Residue replacements in a minibinder against phosphoheptose isomerase

The target was phosphoheptose isomerase from a Gemmatimonadota bacterium: MRPGNASVAVEEPSPAAPEDPLRAVGRARFERSCSVPAAFFEERSDDVSRACWEMARRFSRGGRLLAFGAGPAGASDADHVAVEFVHPVIVGKRALPALALEDDLAERVRLLGSADDVAMAIDSRGDSPDVQAALAVAADRGLLTVALAGPGLADPSRWDHAFVVAEEDPWVVQETLETLYHVLWELVHVFFDHEGLL

The starting design was an 89-residue minibinder: SELVYLAPAIYLPGFVAVLKNEAKHPNPKLARKTKKELKEIDDKYMDKMEKAESDEEIEKLLAENEKEVDEALAKMEKEAEKADAEAAN

Here is the predicted structure of the unmutated complex.
Amino acid sequence: MRPGNASVAVEEPSPAAPEDPLRAVGRARFERSCSVPAAFFEERSDDVSRACWEMARRFSRGGRLLAFGAGPAGASDADHVAVEFVHPVIVGKRALPALALEDDLAERVRLLGSADDVAMAIDSRGDSPDVQAALAVAADRGLLTVALAGPGLADPSRWDHAFVVAEEDPWVVQETLETLYHVLWELVHVFFDHEGLL
Amino acid sequence: SELVYLAPAIYLPGFVAVLKNEAKHPNPKLARKTKKELKEIDDKYMDKMEKAESDEEIEKLLAENEKEVDEALAKMEKEAEKADAEAAN
């Protein structure tokens, strides 16, 4: 749930004056946008590192990333992830093969996926049946399954890696998942560019 | 060796410390600067670990990596405190 904006006319700021309601809402949102990811990474850093290491091993065997998500936001996230892997913004990084899937997710995973691939699902609510069906097909076919999800994900233990953000504000969940997949991308590259460590 | 996956695990606590500091002392420029320094430290130690010949060498490099991360964070904390003191004047 996103905090509502208070409609308050702002006069002149002064030292020691009570904070403007609009500034209070903005600061509170900013603070949660920092604190929720911080708590997540503090709790899950070893798991994030392990997931990145396993993803890099799949890439080193010729695998690729199949990214997908729920609804328009999830499709946008999948596109961003796939573009980041294929066209890295950092000069000198190798392109890593990735595809964004948009429709008929389970069927496309069945047709396109192979055992060396990674299936990455991004679902900020976590409860999409289509996303979970696609992850199940990926698991059945031997793909590495990585779920980035909000609090609605049932049974996270079904997937090789499940990163559940325990937050109800969908904007904060979305921001945290975006931070997560950028961190995943960075760390996968760290391992992959040092293939002797795999 | 599975020990090498721990190198990014040192980067992540540093990243968390930057997020916590920014929540308390909003300063996007300082946060970006510190994240860049943490990435440079991480890259340096991954290069060294690639050349390591034993798990003992990797453990030493992990400890050195952590020490440099702690130093970068201490520098960030000092700069954040200095910026707050200047704003209070």

The site was largely helical. Target residues A38 to W53 formed one side and V183 to L197 the other, with hydrophobic side chains such as F41, L187 and F191 lying among the charged E42, D46, R50 and E186. The binder met this surface with its first two helices and the loop preceding them. All structures and binding outcomes described here were computed, not measured.

In the first round, L12→R + L19→I produced much looser predicted binding than the starting design. Binder L12, on the first helix, had rested against target S45, V48 and L187, while L19 only grazed C34, P37 and A38. The variant could not be placed reliably. A charge in the mostly nonpolar setting of L12 was a plausible cause, although the replacements were not separated.

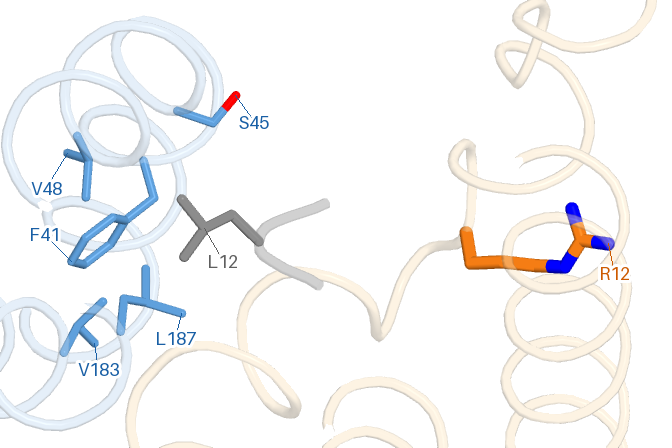
L12→R overlaid on the earlier pose near target F41, S45, V48, V183 and L187, with the old side chain gray, the new one orange and target residues blue. The close-ups each come from a single predicted structure, whose polar contacts are dashed; the discussion ignores those that don't recur across predictions.

The E2→I + P26→Q variant showed greatly reduced predicted binding and no dependable pose. Binder E2, in the opening loop, had formed a salt bridge with target R50 and lain against W53, whereas loop residue P26 had no lasting contact. Isoleucine cannot pair with arginine, but losing the proline may also have mattered.

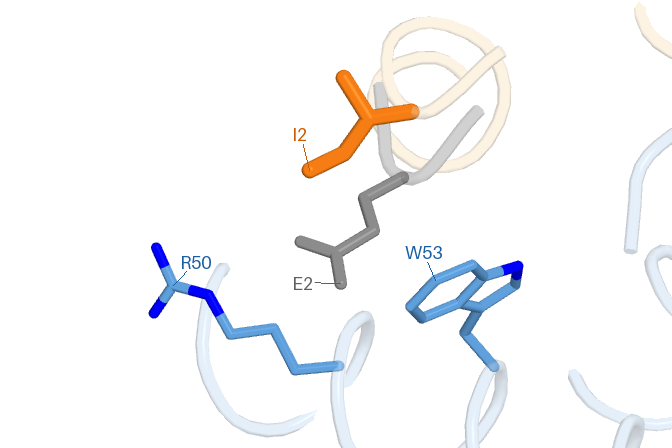
E2→I beside target R50 and W53.

The L19→D variant was modelled as a far weaker binder than the current lead, again without a settled pose. The leucine's marginal contacts with target C34, P37 and A38 did little to explain so large an effect. Aspartate's poor helix propensity may have contributed.

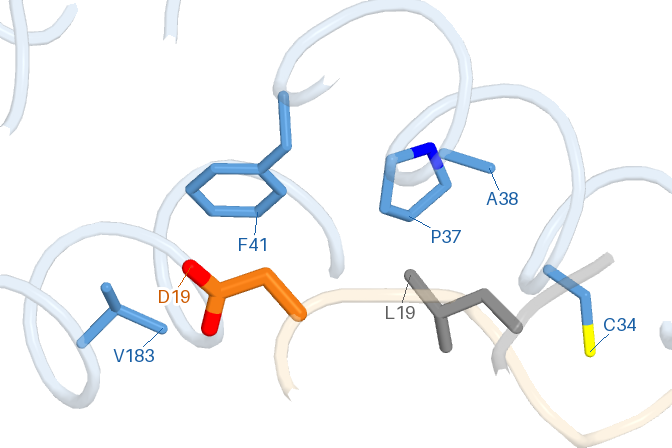
L19→D overlaid on the earlier pose near target C34, P37, A38, F41 and V183.

A9→P + E50→N appeared to hurt predicted binding severely, leaving the placement uncertain. Binder A9 had brushed target D46 and S49, and E50, on the second helix, had leaned on H194 and L197. Proline could have disrupted the first helix, or the shorter asparagine could have fallen short of the target.

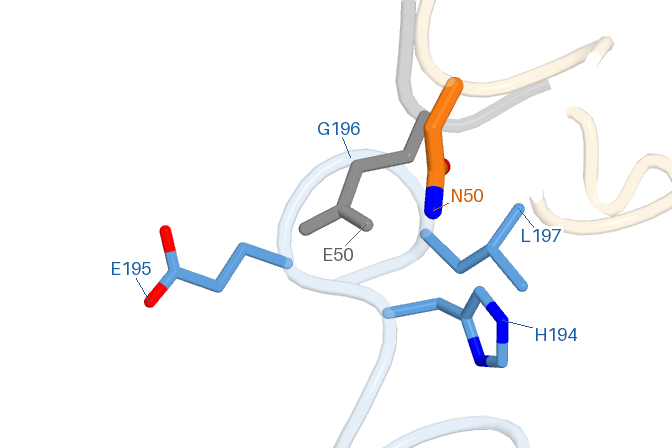
E50→N beside target H194, E195, G196 and L197.

Compared with the current lead, E2→G + A23→D gave much looser computed binding and no reliable pose. Glycine removed the side chain that had reached target R50 and W53, while aspartate added charge where the first helix had just met C34. Either could have been responsible.

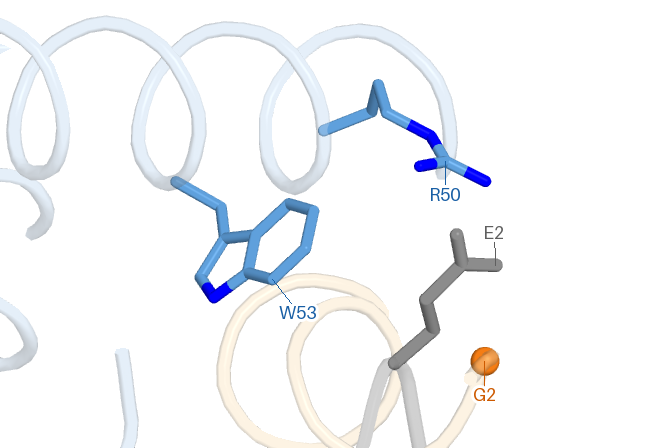
E2→G overlaid on the earlier pose near target R50 and W53.

The F15→L + A23→E variant showed sharply reduced predicted binding and could not be positioned with confidence. The ring of binder F15 had sat against target F41, T179 and V183, a patch that leucine might fill less well. However, position 23 had again received an acid, so the loss could not be assigned to F15→L alone.

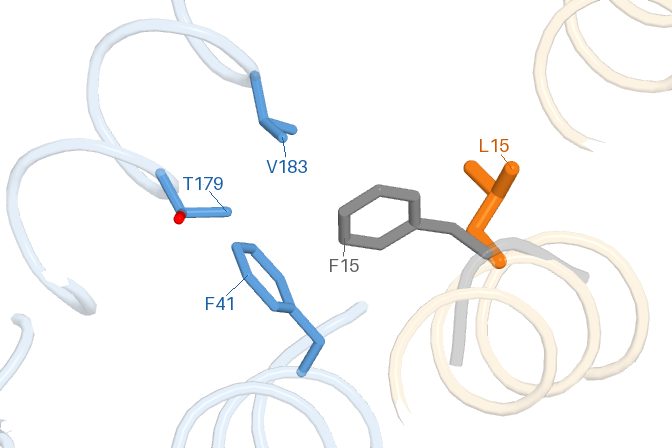
F15→L overlaid on the earlier pose near target F41, T179 and V183.

The E2→M + Y11→R variant was predicted to be a weaker binder than the current lead, and it adopted a different pose. Binder M2 kept no stable hold on the target. Y11, on the first helix, had lightly touched target E186 and L187, whereas R11 lay against D46 on the other side of the site, perhaps attracted by its charge.

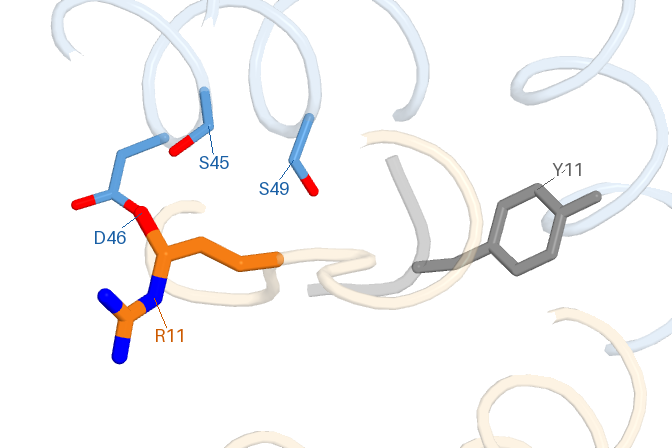
Y11→R near target S45, D46 and S49, with the old binder overlaid on the new pose.

E2→K + M46→R seemed to damage predicted binding badly, and no convincing pose emerged. Lysine put a positive charge where the glutamate had paired with target R50. Binder M46 had nestled among target V190, F191, H194 and L197, a largely nonpolar patch likely to disfavor arginine. Both replacements were therefore suspect.

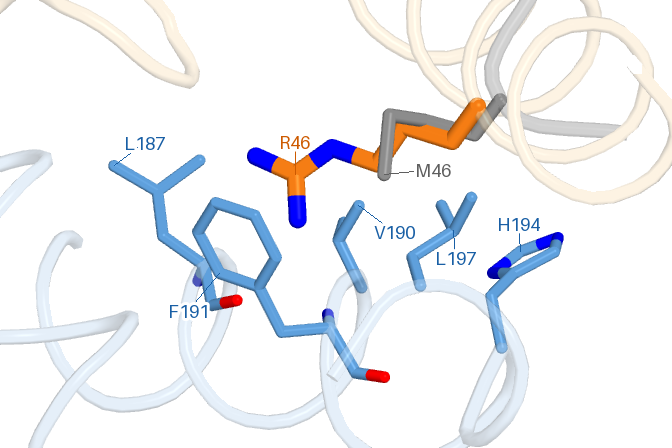
M46→R overlaid on the earlier pose near target L187, V190, F191, H194 and L197.

E2→V alone produced far looser modelled binding than the current lead, with no trustworthy placement. This round isolated position 2, suggesting that the starting design relied on the glutamate's contacts with target R50 and W53. Loss of E2 may thus have contributed to the earlier paired results.

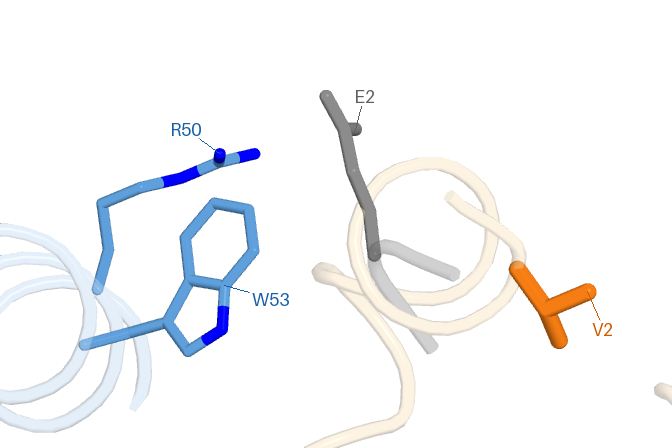
E2→V overlaid on the earlier pose near target R50 and W53.

The P26→T + E50→F variant showed greatly reduced computed binding and an unresolved pose. Phenylalanine brought a rigid ring to where binder E50 had met target H194 and L197. Like the earlier asparagine, it lacked the glutamate's charge and flexible reach, but the altered loop offered another explanation.

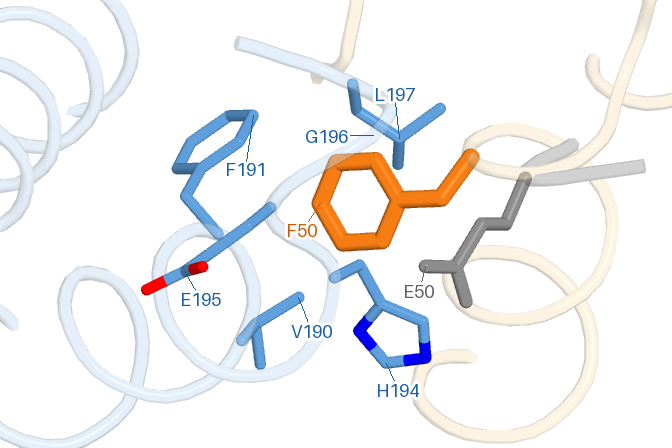
E50→F overlaid on the earlier pose near target V190, F191 and H194 to L197.

The Y5→N variant was a weaker predicted binder than the current lead. Binder Y5 had lain across target S49, R50 and W53, with a backbone hydrogen bond to S49 and a hydrogen bond to R50, but N5 merely skimmed S49. The pose shifted: binder V4 left L197, took over the bond to S49 and met W53, A7 reached F191, and E2 lost R50 and W53. The aromatic ring apparently helped hold this end in register.

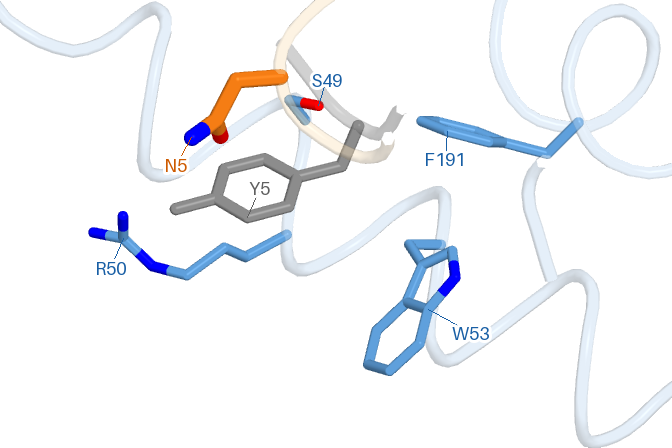
Y5→N beside target S49, R50, W53 and F191.

L12→Q appeared to hurt predicted binding heavily, and no firm pose was found. Glutamine is uncharged, so polarity alone seemed poorly tolerated against target V48 and L187, a reading consistent with the earlier arginine variant.

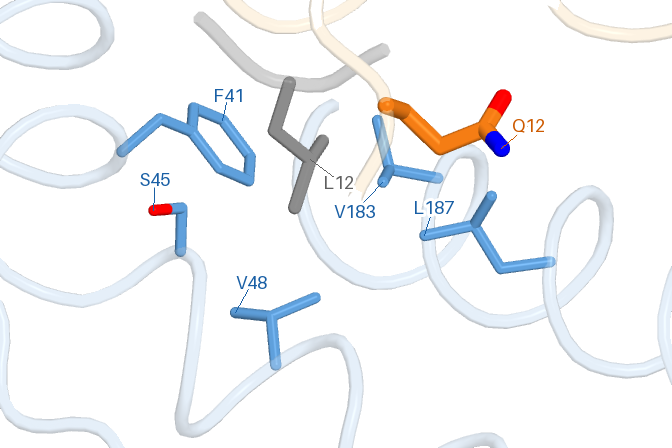
L12→Q overlaid on the earlier pose near target F41, S45, V48, V183 and L187.

Compared with the current lead, P13→R + V16→T produced much tighter predicted binding, and both replacements were carried forward. Binder P13 had made no lasting contact, whereas R13 formed a salt bridge with target D46. T16 retained the valine's contacts with A38, F41 and E42, and binder L12 now also reached V183. The new charge pair and the removal of a proline from the helix were plausible causes, although neither replacement was tested alone.

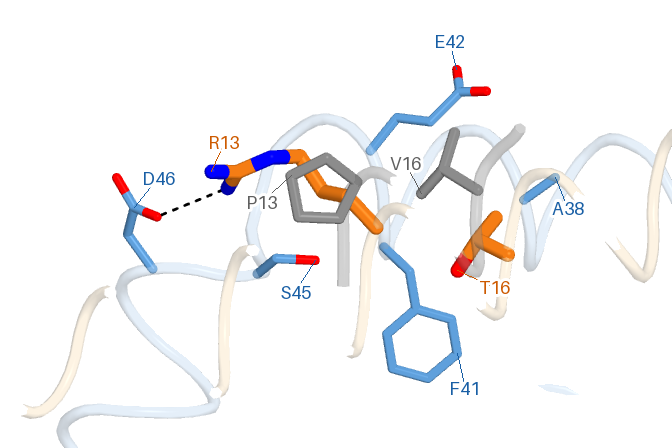
P13→R and V16→T beside target A38, F41, E42, S45 and D46.

The D47→K + M49→I variant showed improved predicted binding and became the current lead. On the second helix, binder D47 had hydrogen-bonded to target H194, and K47 rested against that residue instead, presumably through its long aliphatic stem. I49, like the methionine, only grazed L197, while binder K20 gained packing against E42. These modest changes did not single out a cause.

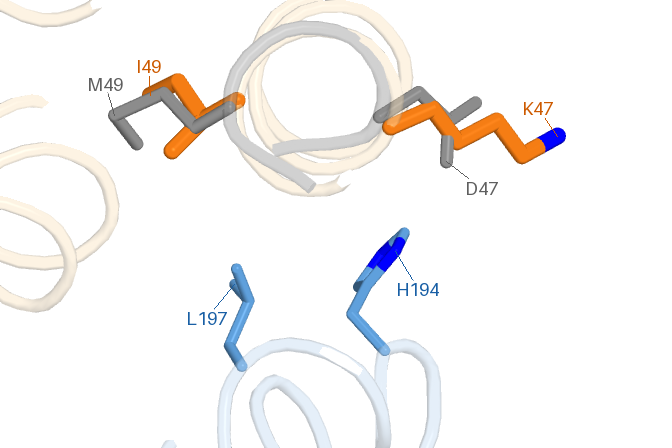
D47→K and M49→I beside target H194 and L197.

The L19→E variant was modelled as a stronger binder than the current lead and took its place. Neither the leucine in this design nor the glutamate touched the target consistently, so contacts did not explain the gain. Glutamate suits a helix better than aspartate, which might account for the contrast with L19→D, but the surrounding design had also changed.

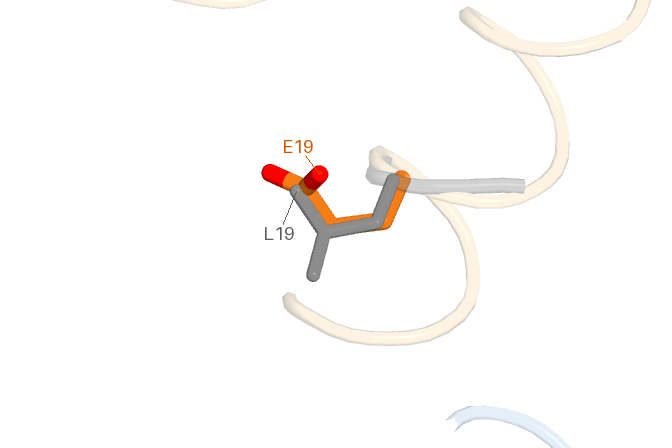
L19→E, with no target residue close enough to be drawn.

A88→E seemed neutral for predicted binding and was not retained. Binder position 88, at the end of the third helix, had no sustained target contact with either side chain.

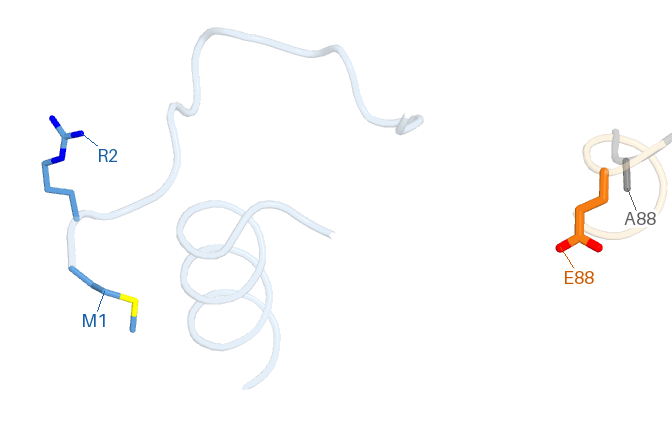
A88→E with target M1 and R2.

The best design carried P13→R + V16→T + L19→E + D47→K + M49→I. It had a confidently modelled interface and far better predicted binding than the starting design.

Its sequence was: SELVYLAPAIYLRGFTAVEKNEAKHPNPKLARKTKKELKEIDDKYMKKIEKAESDEEIEKLLAENEKEVDEALAKMEKEAEKADAEAAN

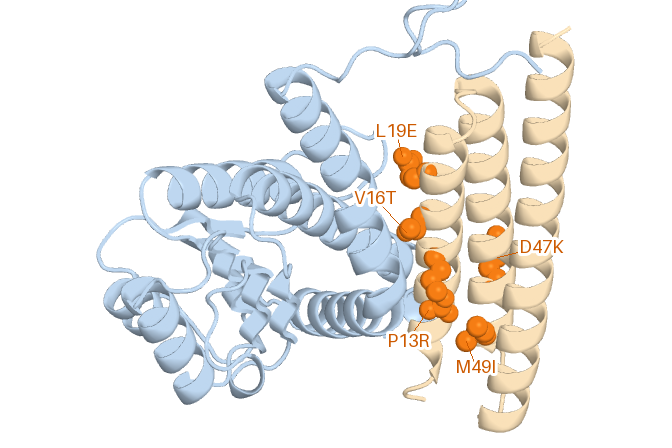
The final complex, with the target pale blue, the binder pale orange and side chains that differ from the start shown as orange spheres.

Overall, the predictions favored a hydrophobic center with polar partners around it. On the binder's first helix, they favored an aromatic Y5 across target S49, R50, W53 and F191, and a nonpolar L12 against F41, V48 and V183. The basic R13 and K20 paired with target D46 and E42, the small T16 fitted against A38 and F41, and Y11 hydrogen-bonded to E186. On the second helix, nonpolar M46 covered target F191, H194 and L197, D43 and K47 engaged H194, and E50 hydrogen-bonded to the backbone of G196. Glutamate was preferred at position 2, although in the final model it lay against W53 without its salt bridge to R50.

The predictions argued most directly against a polar residue at binder position 12, asparagine at 5, valine at 2 and, in the starting design, aspartate at 19. Proline within the first helix, a charge at 46, acids at 23 and replacement of F15 or E50 also looked unfavorable, but that evidence came only from paired replacements.